# A nanobody against a helical patch of a DNA methylase

Our target is a DNA methylase from Gammaproteobacteria, or possibly one domain of it.

Here is its sequence: MTEKRITAKQLGLATGLAGADEKALFKWLLASFLFGKPIQQAVAERAYRILVEQHGLDTPARLARCSQLELVRLLGHARYVRYDISTADRLLKLSRKLLAEYDGRITAIQRQSIDQHDFAQRLLAFEGIGPKTLEIFMREAQVGLYGGA

And here is the starting nanobody: QVQLQESGGGLVQAGGSLRLSCTTSGRTSSIDIMSWFRQAPGEEREFVGAINLDDGDTYYADSVKGRFTISRDNAKNTFYLQMNSLKTEDTAVYYCAAMVLLDADDPGDLKKYWGQGTQVTVSS

Here is the predicted structure of the unmutated complex.
Amino acid sequence: MTEKRITAKQLGLATGLAGADEKALFKWLLASFLFGKPIQQAVAERAYRILVEQHGLDTPARLARCSQLELVRLLGHARYVRYDISTADRLLKLSRKLLAEYDGRITAIQRQSIDQHDFAQRLLAFEGIGPKTLEIFMREAQVGLYGGA
Amino acid sequence: QVQLQESGGGLVQAGGSLRLSCTTSGRTSSIDIMSWFRQAPGEEREFVGAINLDDGDTYYADSVKGRFTISRDNAKNTFYLQMNSLKTEDTAVYYCAAMVLLDADDPGDLKKYWGQGTQVTVSS
Repeated sequence: MTEKRITAKQLGLATGLAGADEKALFKWLLASFLFGKPIQQAVAERAYRILVEQHGLDTPARLARCSQLELVRLLGHARYVRYDISTADRLLKLSRKLLAEYDGRITAIQRQSIDQHDFAQRLLAFEGIGPKTLEIFMREAQVGLYGGA
Repeated sequence: QVQLQESGGGLVQAGGSLRLSCTTSGRTSSIDIMSWFRQAPGEEREFVGAINLDDGDTYYADSVKGRFTISRDNAKNTFYLQMNSLKTEDTAVYYCAAMVLLDADDPGDLKKYWGQGTQVTVSS
């Protein structure tokens, strides 16, 4: 059985990521974070669509204004309940660190990075972003950020 | 809508300490993040540190971590940057910045306000 993996096209982000669009990059980072947990793909996709598409949490500023309780409630609607408290906390911390350090812009991380390896190290410094999340993120975001070689 | 004024800059010897102040006025209750940045001649402005006013979390650039500390005094609408163990490479103009996250009139846009800057010179 081949495991299906989430793609930027399935979430409507392919064009935006190709152009390094900030909203597309942030949405894809959120998706990569949700899919990077050991949780069923359908649950993670439902969580993404509830947070981003239904509730408009598509920028770091919008996410950072949520309470932990509100995010836990939304994750519960998606049945993303095994990790709901830790995920809510990590989403808030991720958004707030991005705002504080990088003006809420993933391209600002890139501009401050020496190369793609440094960019990856900076992403891993975000609490809750591990190697799996980074792998998913770079799979689709690399072309817009670093182009074809 | 938010005005910022830095103070406390000056000349200090390497290994010394300085405390910078940032006094805020105007719509100060709307501020979500207070930050410090610095700019040396011929260089781009770089992040130094920030405090998230909602939860009190602080963030620092690696180059200053363990040496610089951000704090606040809400009664005075003042934010501080305590700089210890100063090095010559800390020489720069230091700016405070206030960030207002999303309001009803500007969804998706960040509002960022800057002070005029205060010079810090660290001599060897």

The site is mostly helical. The target's Leu99 and Ala100 offer a small hydrophobic surface among charged residues, including Arg65, Arg96, Lys97, Glu101 and, in a loop, Asp103.

All the structures and outcomes here are computed, so they describe predicted interface quality, untested by experiment. We compare each candidate with the reference, the best design so far.

## CDR2, CDR3 and the site's charged residues

We begin with Y59D, in CDR2, where the binder's Tyr59 rests against the target's Lys97. The substitution is predicted to destabilize the complex strongly, and no reliable pose emerges. An acid beside a lysine sounds attractive, but it apparently cannot replace the ring's packing.

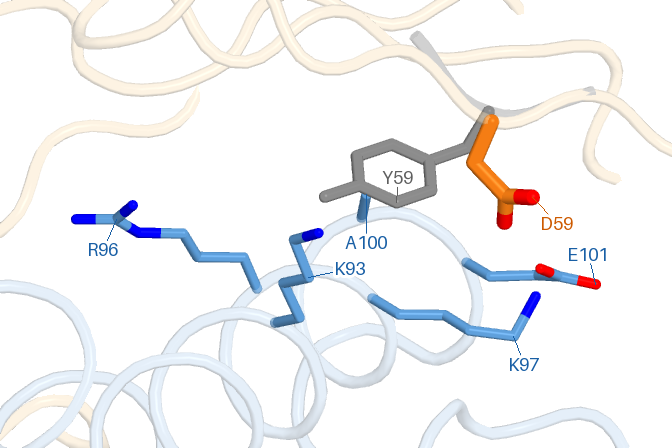
Y59D laid onto the earlier pose, with the old side chain gray, the new one orange, and target residues, including Lys97 and Glu101, blue. Dashes in these pictures mark polar contacts in a single prediction; the text goes by what most predictions agree on, which may be fewer bonds.

In CDR3, K112N replaces a lysine that forms a salt bridge with the target's Asp103. The predicted effect is strongly negative. The nanobody cannot be placed with confidence, probably because asparagine has neither the charge nor the reach for that pairing.

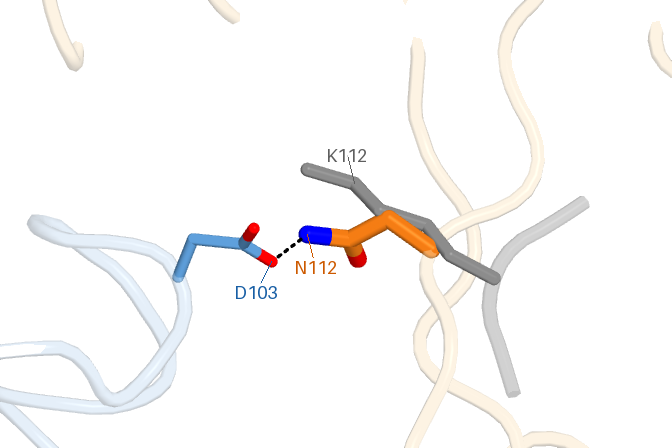
K112N beside the target's Asp103.

D54N neutralizes a CDR2 aspartate paired with the target's Arg96. Predicted stability is essentially unchanged, and we keep the reference. The asparagine only grazes Arg96, so this particular salt bridge seems dispensable.

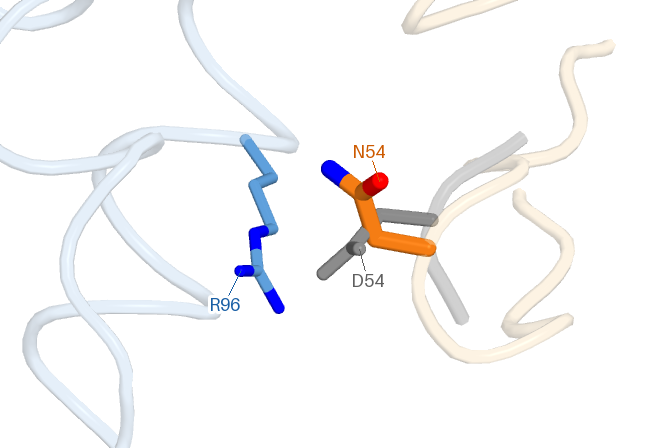
D54N beside the target's Arg96.

Now take L101V. This CDR3 leucine lies against the target's Ala61, Arg65 and Leu99, and its backbone hydrogen-bonds to that arginine. A large destabilization is predicted, with no dependable pose. Valine is hydrophobic too, but may be too short to span this surface.

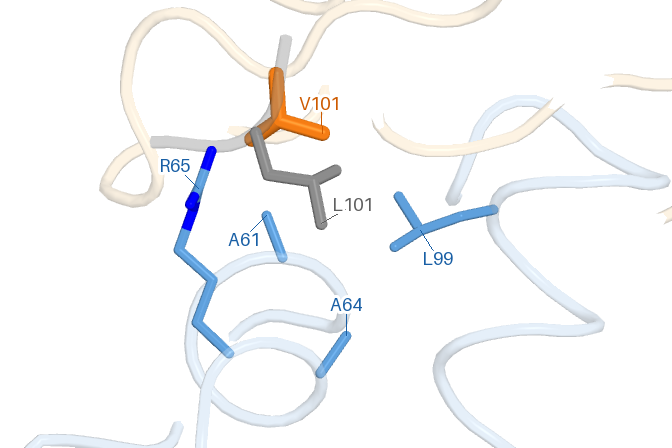
L101V among the target's Ala61, Ala64, Arg65 and Leu99.

D55Q changes another CDR2 aspartate that bridges to the target's Arg96. Here the predicted effect is negative. Glutamine still touches and hydrogen-bonds to the arginine, and the binder's Asp32 gains a salt bridge to the target's Arg65, but these seem not to repay the lost charge.

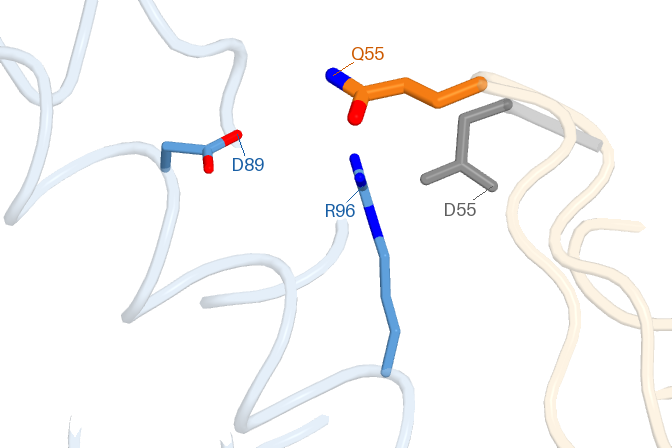
D55Q with the target's Asp89 and Arg96.

D109P alters a CDR3 residue that has no lasting contact with the target. It is predicted to destabilize the complex severely, leaving the pose uncertain. Contacts do not explain this; perhaps proline's rigid backbone distorts the loop.

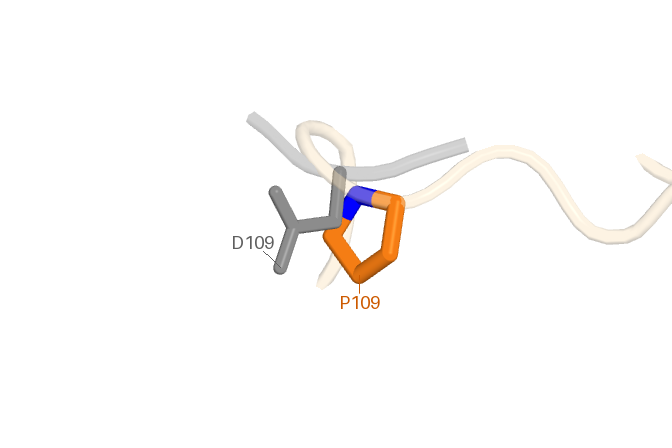
D109P, with no target residue near enough to draw.

With A50E, we change a CDR2 alanine that just brushes the target's Ala100. The predicted effect is large and negative, and no convincing pose is found. There is probably little room here for a long, charged side chain.

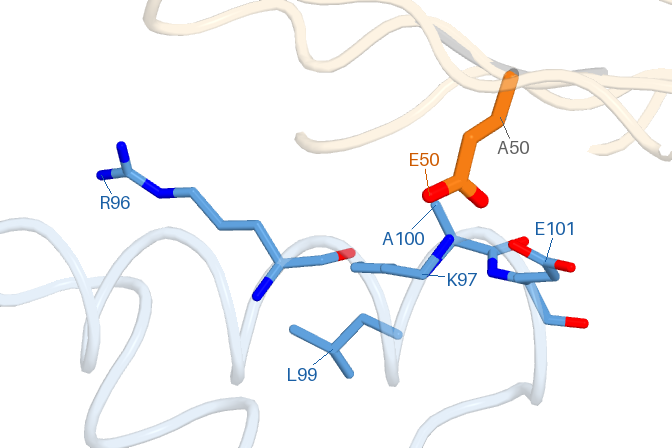
A50E laid onto the earlier pose, near the target's Leu99, Ala100 and Glu101.

## The surface around the target's Lys97 and Leu99

Y59V puts a small hydrophobic residue in place of the tyrosine on the target's Lys97. Strong destabilization is predicted, without a trustworthy pose. Hydrophobicity alone seems insufficient at this position.

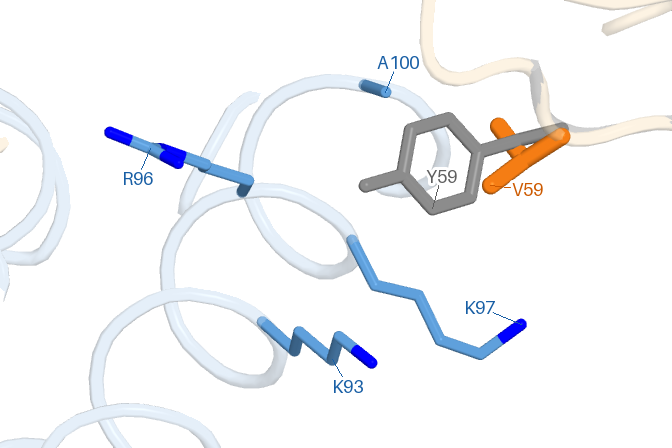
Y59V laid onto the earlier pose, near the target's Arg96, Lys97 and Ala100.

Y59N exchanges the same ring on the target's Lys97 for a neutral amide. This is predicted to destabilize the complex. Asparagine only skims the target's Lys97 and Glu101, and the binder's Ile33 loses contact with the target's Ala100. The smaller side chain presumably covers too little of the helix.

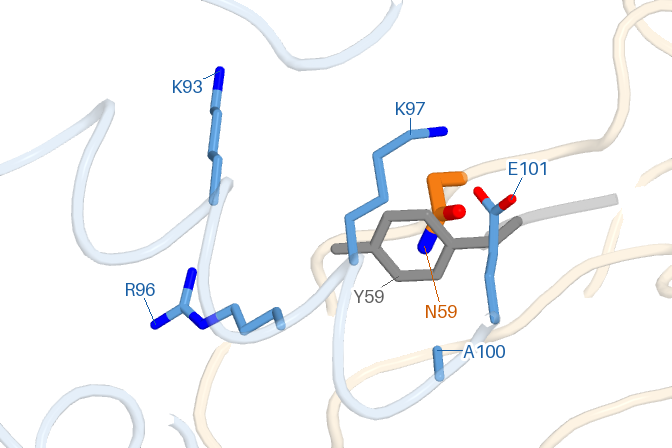
Y59N facing the target's Lys97, Ala100 and Glu101.

L101Y brings an aromatic ring to the spot where leucine meets the target's Ala61, Arg65 and Leu99. The predicted effect is sharply negative, and the pose is unresolved. Taken with valine, this suggests a surface that suits leucine's particular size and shape.

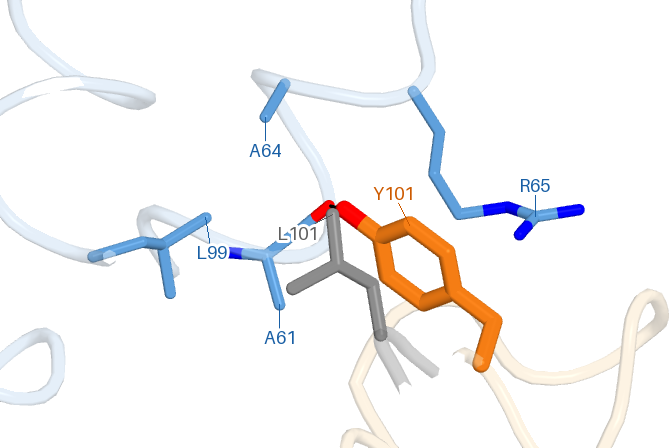
L101Y among the target's Ala61, Ala64, Arg65 and Leu99.

Y59W swaps the tyrosine on the target's Lys97 for tryptophan. This candidate is predicted to stabilize the complex greatly, and it becomes the reference. The indole lies across the target's Arg96, Lys97 and Ala100 and hydrogen-bonds to its Glu101. The binder's Ile33 shifts from the target's Ala100 to Arg96, while the binder's Asp54 loses its salt bridge and its Leu101 leaves the target's Ala61.

Why might tryptophan suit this helix? Arginine and lysine have long hydrocarbon stems, and a broad ring can plausibly cover them while offering its NH to the glutamate.

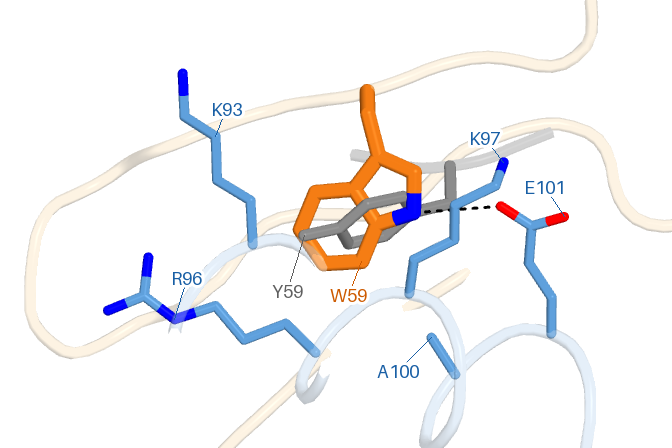
Y59W with the target's Arg96, Lys97, Ala100 and Glu101.

## Around the target's Arg62 and Arg96

Carrying Trp59 forward, we come to A104S, at a CDR3 alanine in glancing contact with the target's Arg62. The predicted effect is positive, so the reference now holds Y59W+A104S.

Serine itself only brushes the target's Thr59 and Arg62. However, the binder's own Asp103 gains a salt bridge to that arginine, and its Ile33 reaches the target's Leu99. The binder's Leu101 regains the target's Ala61 but loses its backbone hydrogen bond to Arg65. The benefit may therefore be indirect, through a resettling of the loop.

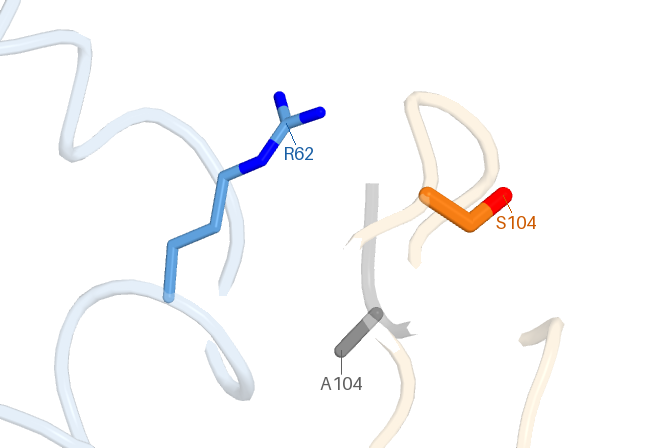
A104S near the target's Arg62, with the old binder laid onto the new pose.

D57E lengthens a CDR2 acid that, in this reference, pairs with the target's Arg96. The predicted effect is neutral, and aspartate stays. Glutamate keeps the bridge and touches the target's Lys93, while the binder's Asp32 pairs with the target's Arg65. Either length seems acceptable.

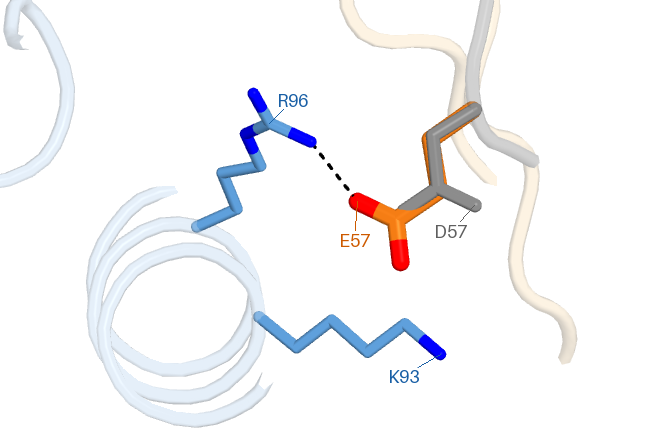
D57E with the target's Lys93 and Arg96.

D55Y places a ring where aspartate forms a salt bridge with the target's Arg96. It is predicted to destabilize the complex substantially. Yet tyrosine contacts the target's Ser67 and Arg96 and hydrogen-bonds to the backbone of its Cys66 and Ser67. The target's Arg65 also gains a bridge to the binder's Asp32 and a hydrogen bond to the binder's Leu101 backbone. As with glutamine, added contacts apparently cannot make up for the missing charge.

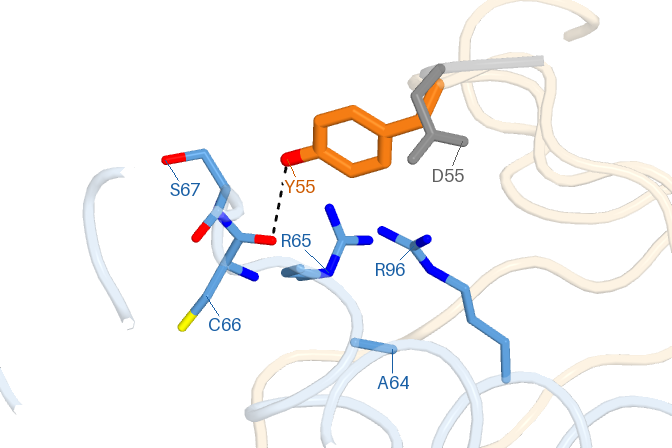
D55Y with the target's Arg65, Cys66, Ser67 and Arg96.

## The target's Asp103 loop

L110R changes a CDR3 leucine that now sits against the target's Asp103. The predicted effect is negative. Arginine keeps that contact and adds a salt bridge, and the binder's Leu101 reaches the target's Ala64. The binder's Ile33 leaves the target's Leu99, and its Asp105 is no longer near the like-charged target Asp58. These contacts give no clear explanation; partly burying a charge may cost more than the bridge returns.

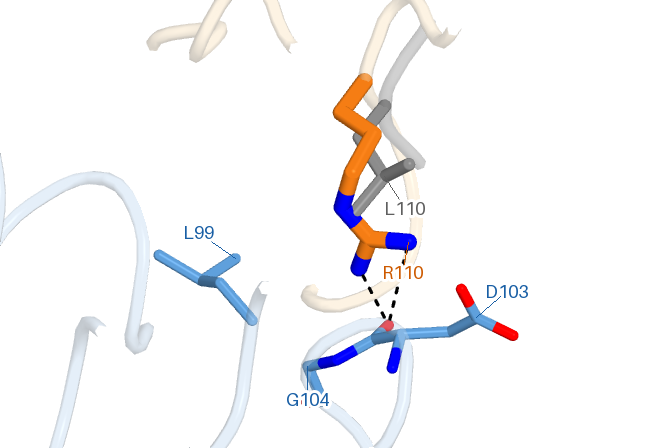
L110R with the target's Leu99, Asp103 and Gly104.

G108R replaces a CDR3 glycine that lightly touches the target's Asp103 and Arg105. Predicted stability hardly moves, so glycine remains. The new arginine merely grazes Arg105 and probably points toward solvent.

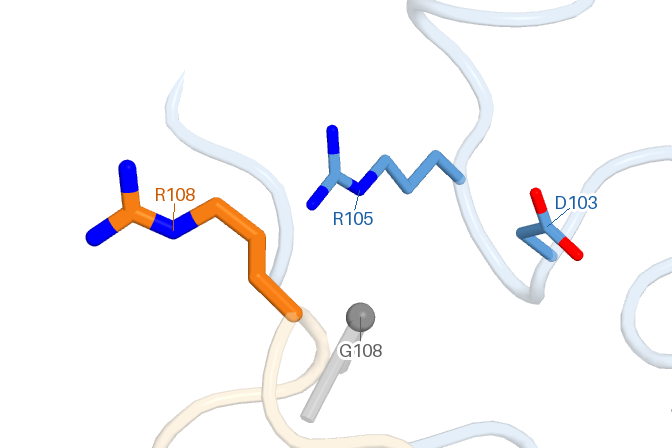
G108R near the target's Asp103 and Arg105.

L110F gives us phenylalanine in place of the leucine on the target's Asp103. No real change is predicted, and the reference stands. The ring contacts the target's Leu99 and Asp103, while the binder's Leu101 gains the target's Ala64 and a backbone hydrogen bond to its Arg65. Losses may offset this: the binder's Ile33, Asp57 and Asp105 give up their respective interactions with the target's Leu99, Arg96 and Lys23.

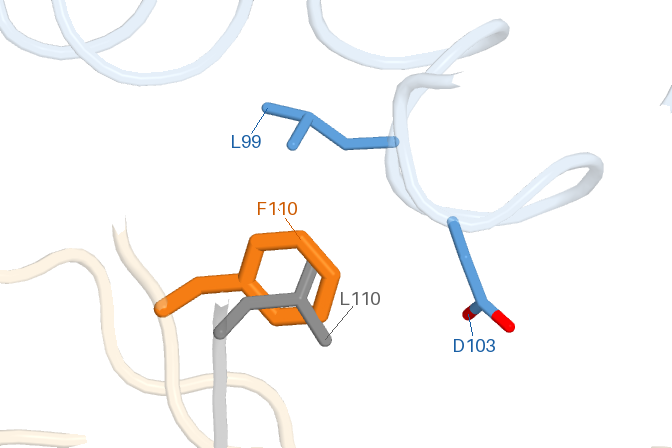
L110F with the target's Leu99 and Asp103.

## The whole interface

The best design is Y59W+A104S, with a confidently modelled interface and a complex predicted to be far more stable than at the start.

Its sequence is: QVQLQESGGGLVQAGGSLRLSCTTSGRTSSIDIMSWFRQAPGEEREFVGAINLDDGDTWYADSVKGRFTISRDNAKNTFYLQMNSLKTEDTAVYYCAAMVLLDSDDPGDLKKYWGQGTQVTVSS

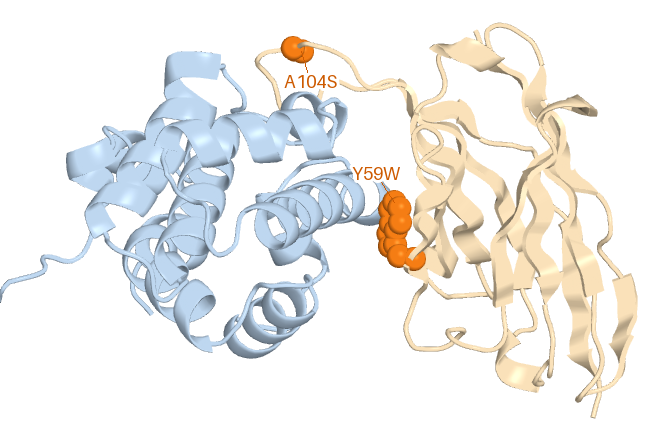
The final complex, with the target pale blue, the binder pale orange, and the Y59W+A104S side chains as orange spheres.

So what does this target want? In the binder's CDR2, the predictions favor tryptophan at position 59, covering the helix and hydrogen-bonding to the target's Glu101. They also favor an acid at 55, facing the target's Arg96, and a small residue at 50.

In CDR3, they favor leucine at 101 and lysine at 112, the latter opposite the target's Asp103. Serine is preferred to alanine at 104, and position 110 suits a hydrophobic side chain, whether leucine or phenylalanine. The loop's acids meet the target's Lys23, Arg62 and Arg105 in the model, though no candidate tests those pairings directly.

The predictions argue against small residues at binder position 59, removing the charge at 55 or 112, resizing Leu101, and introducing glutamate at 50, proline at 109 or arginine at 110.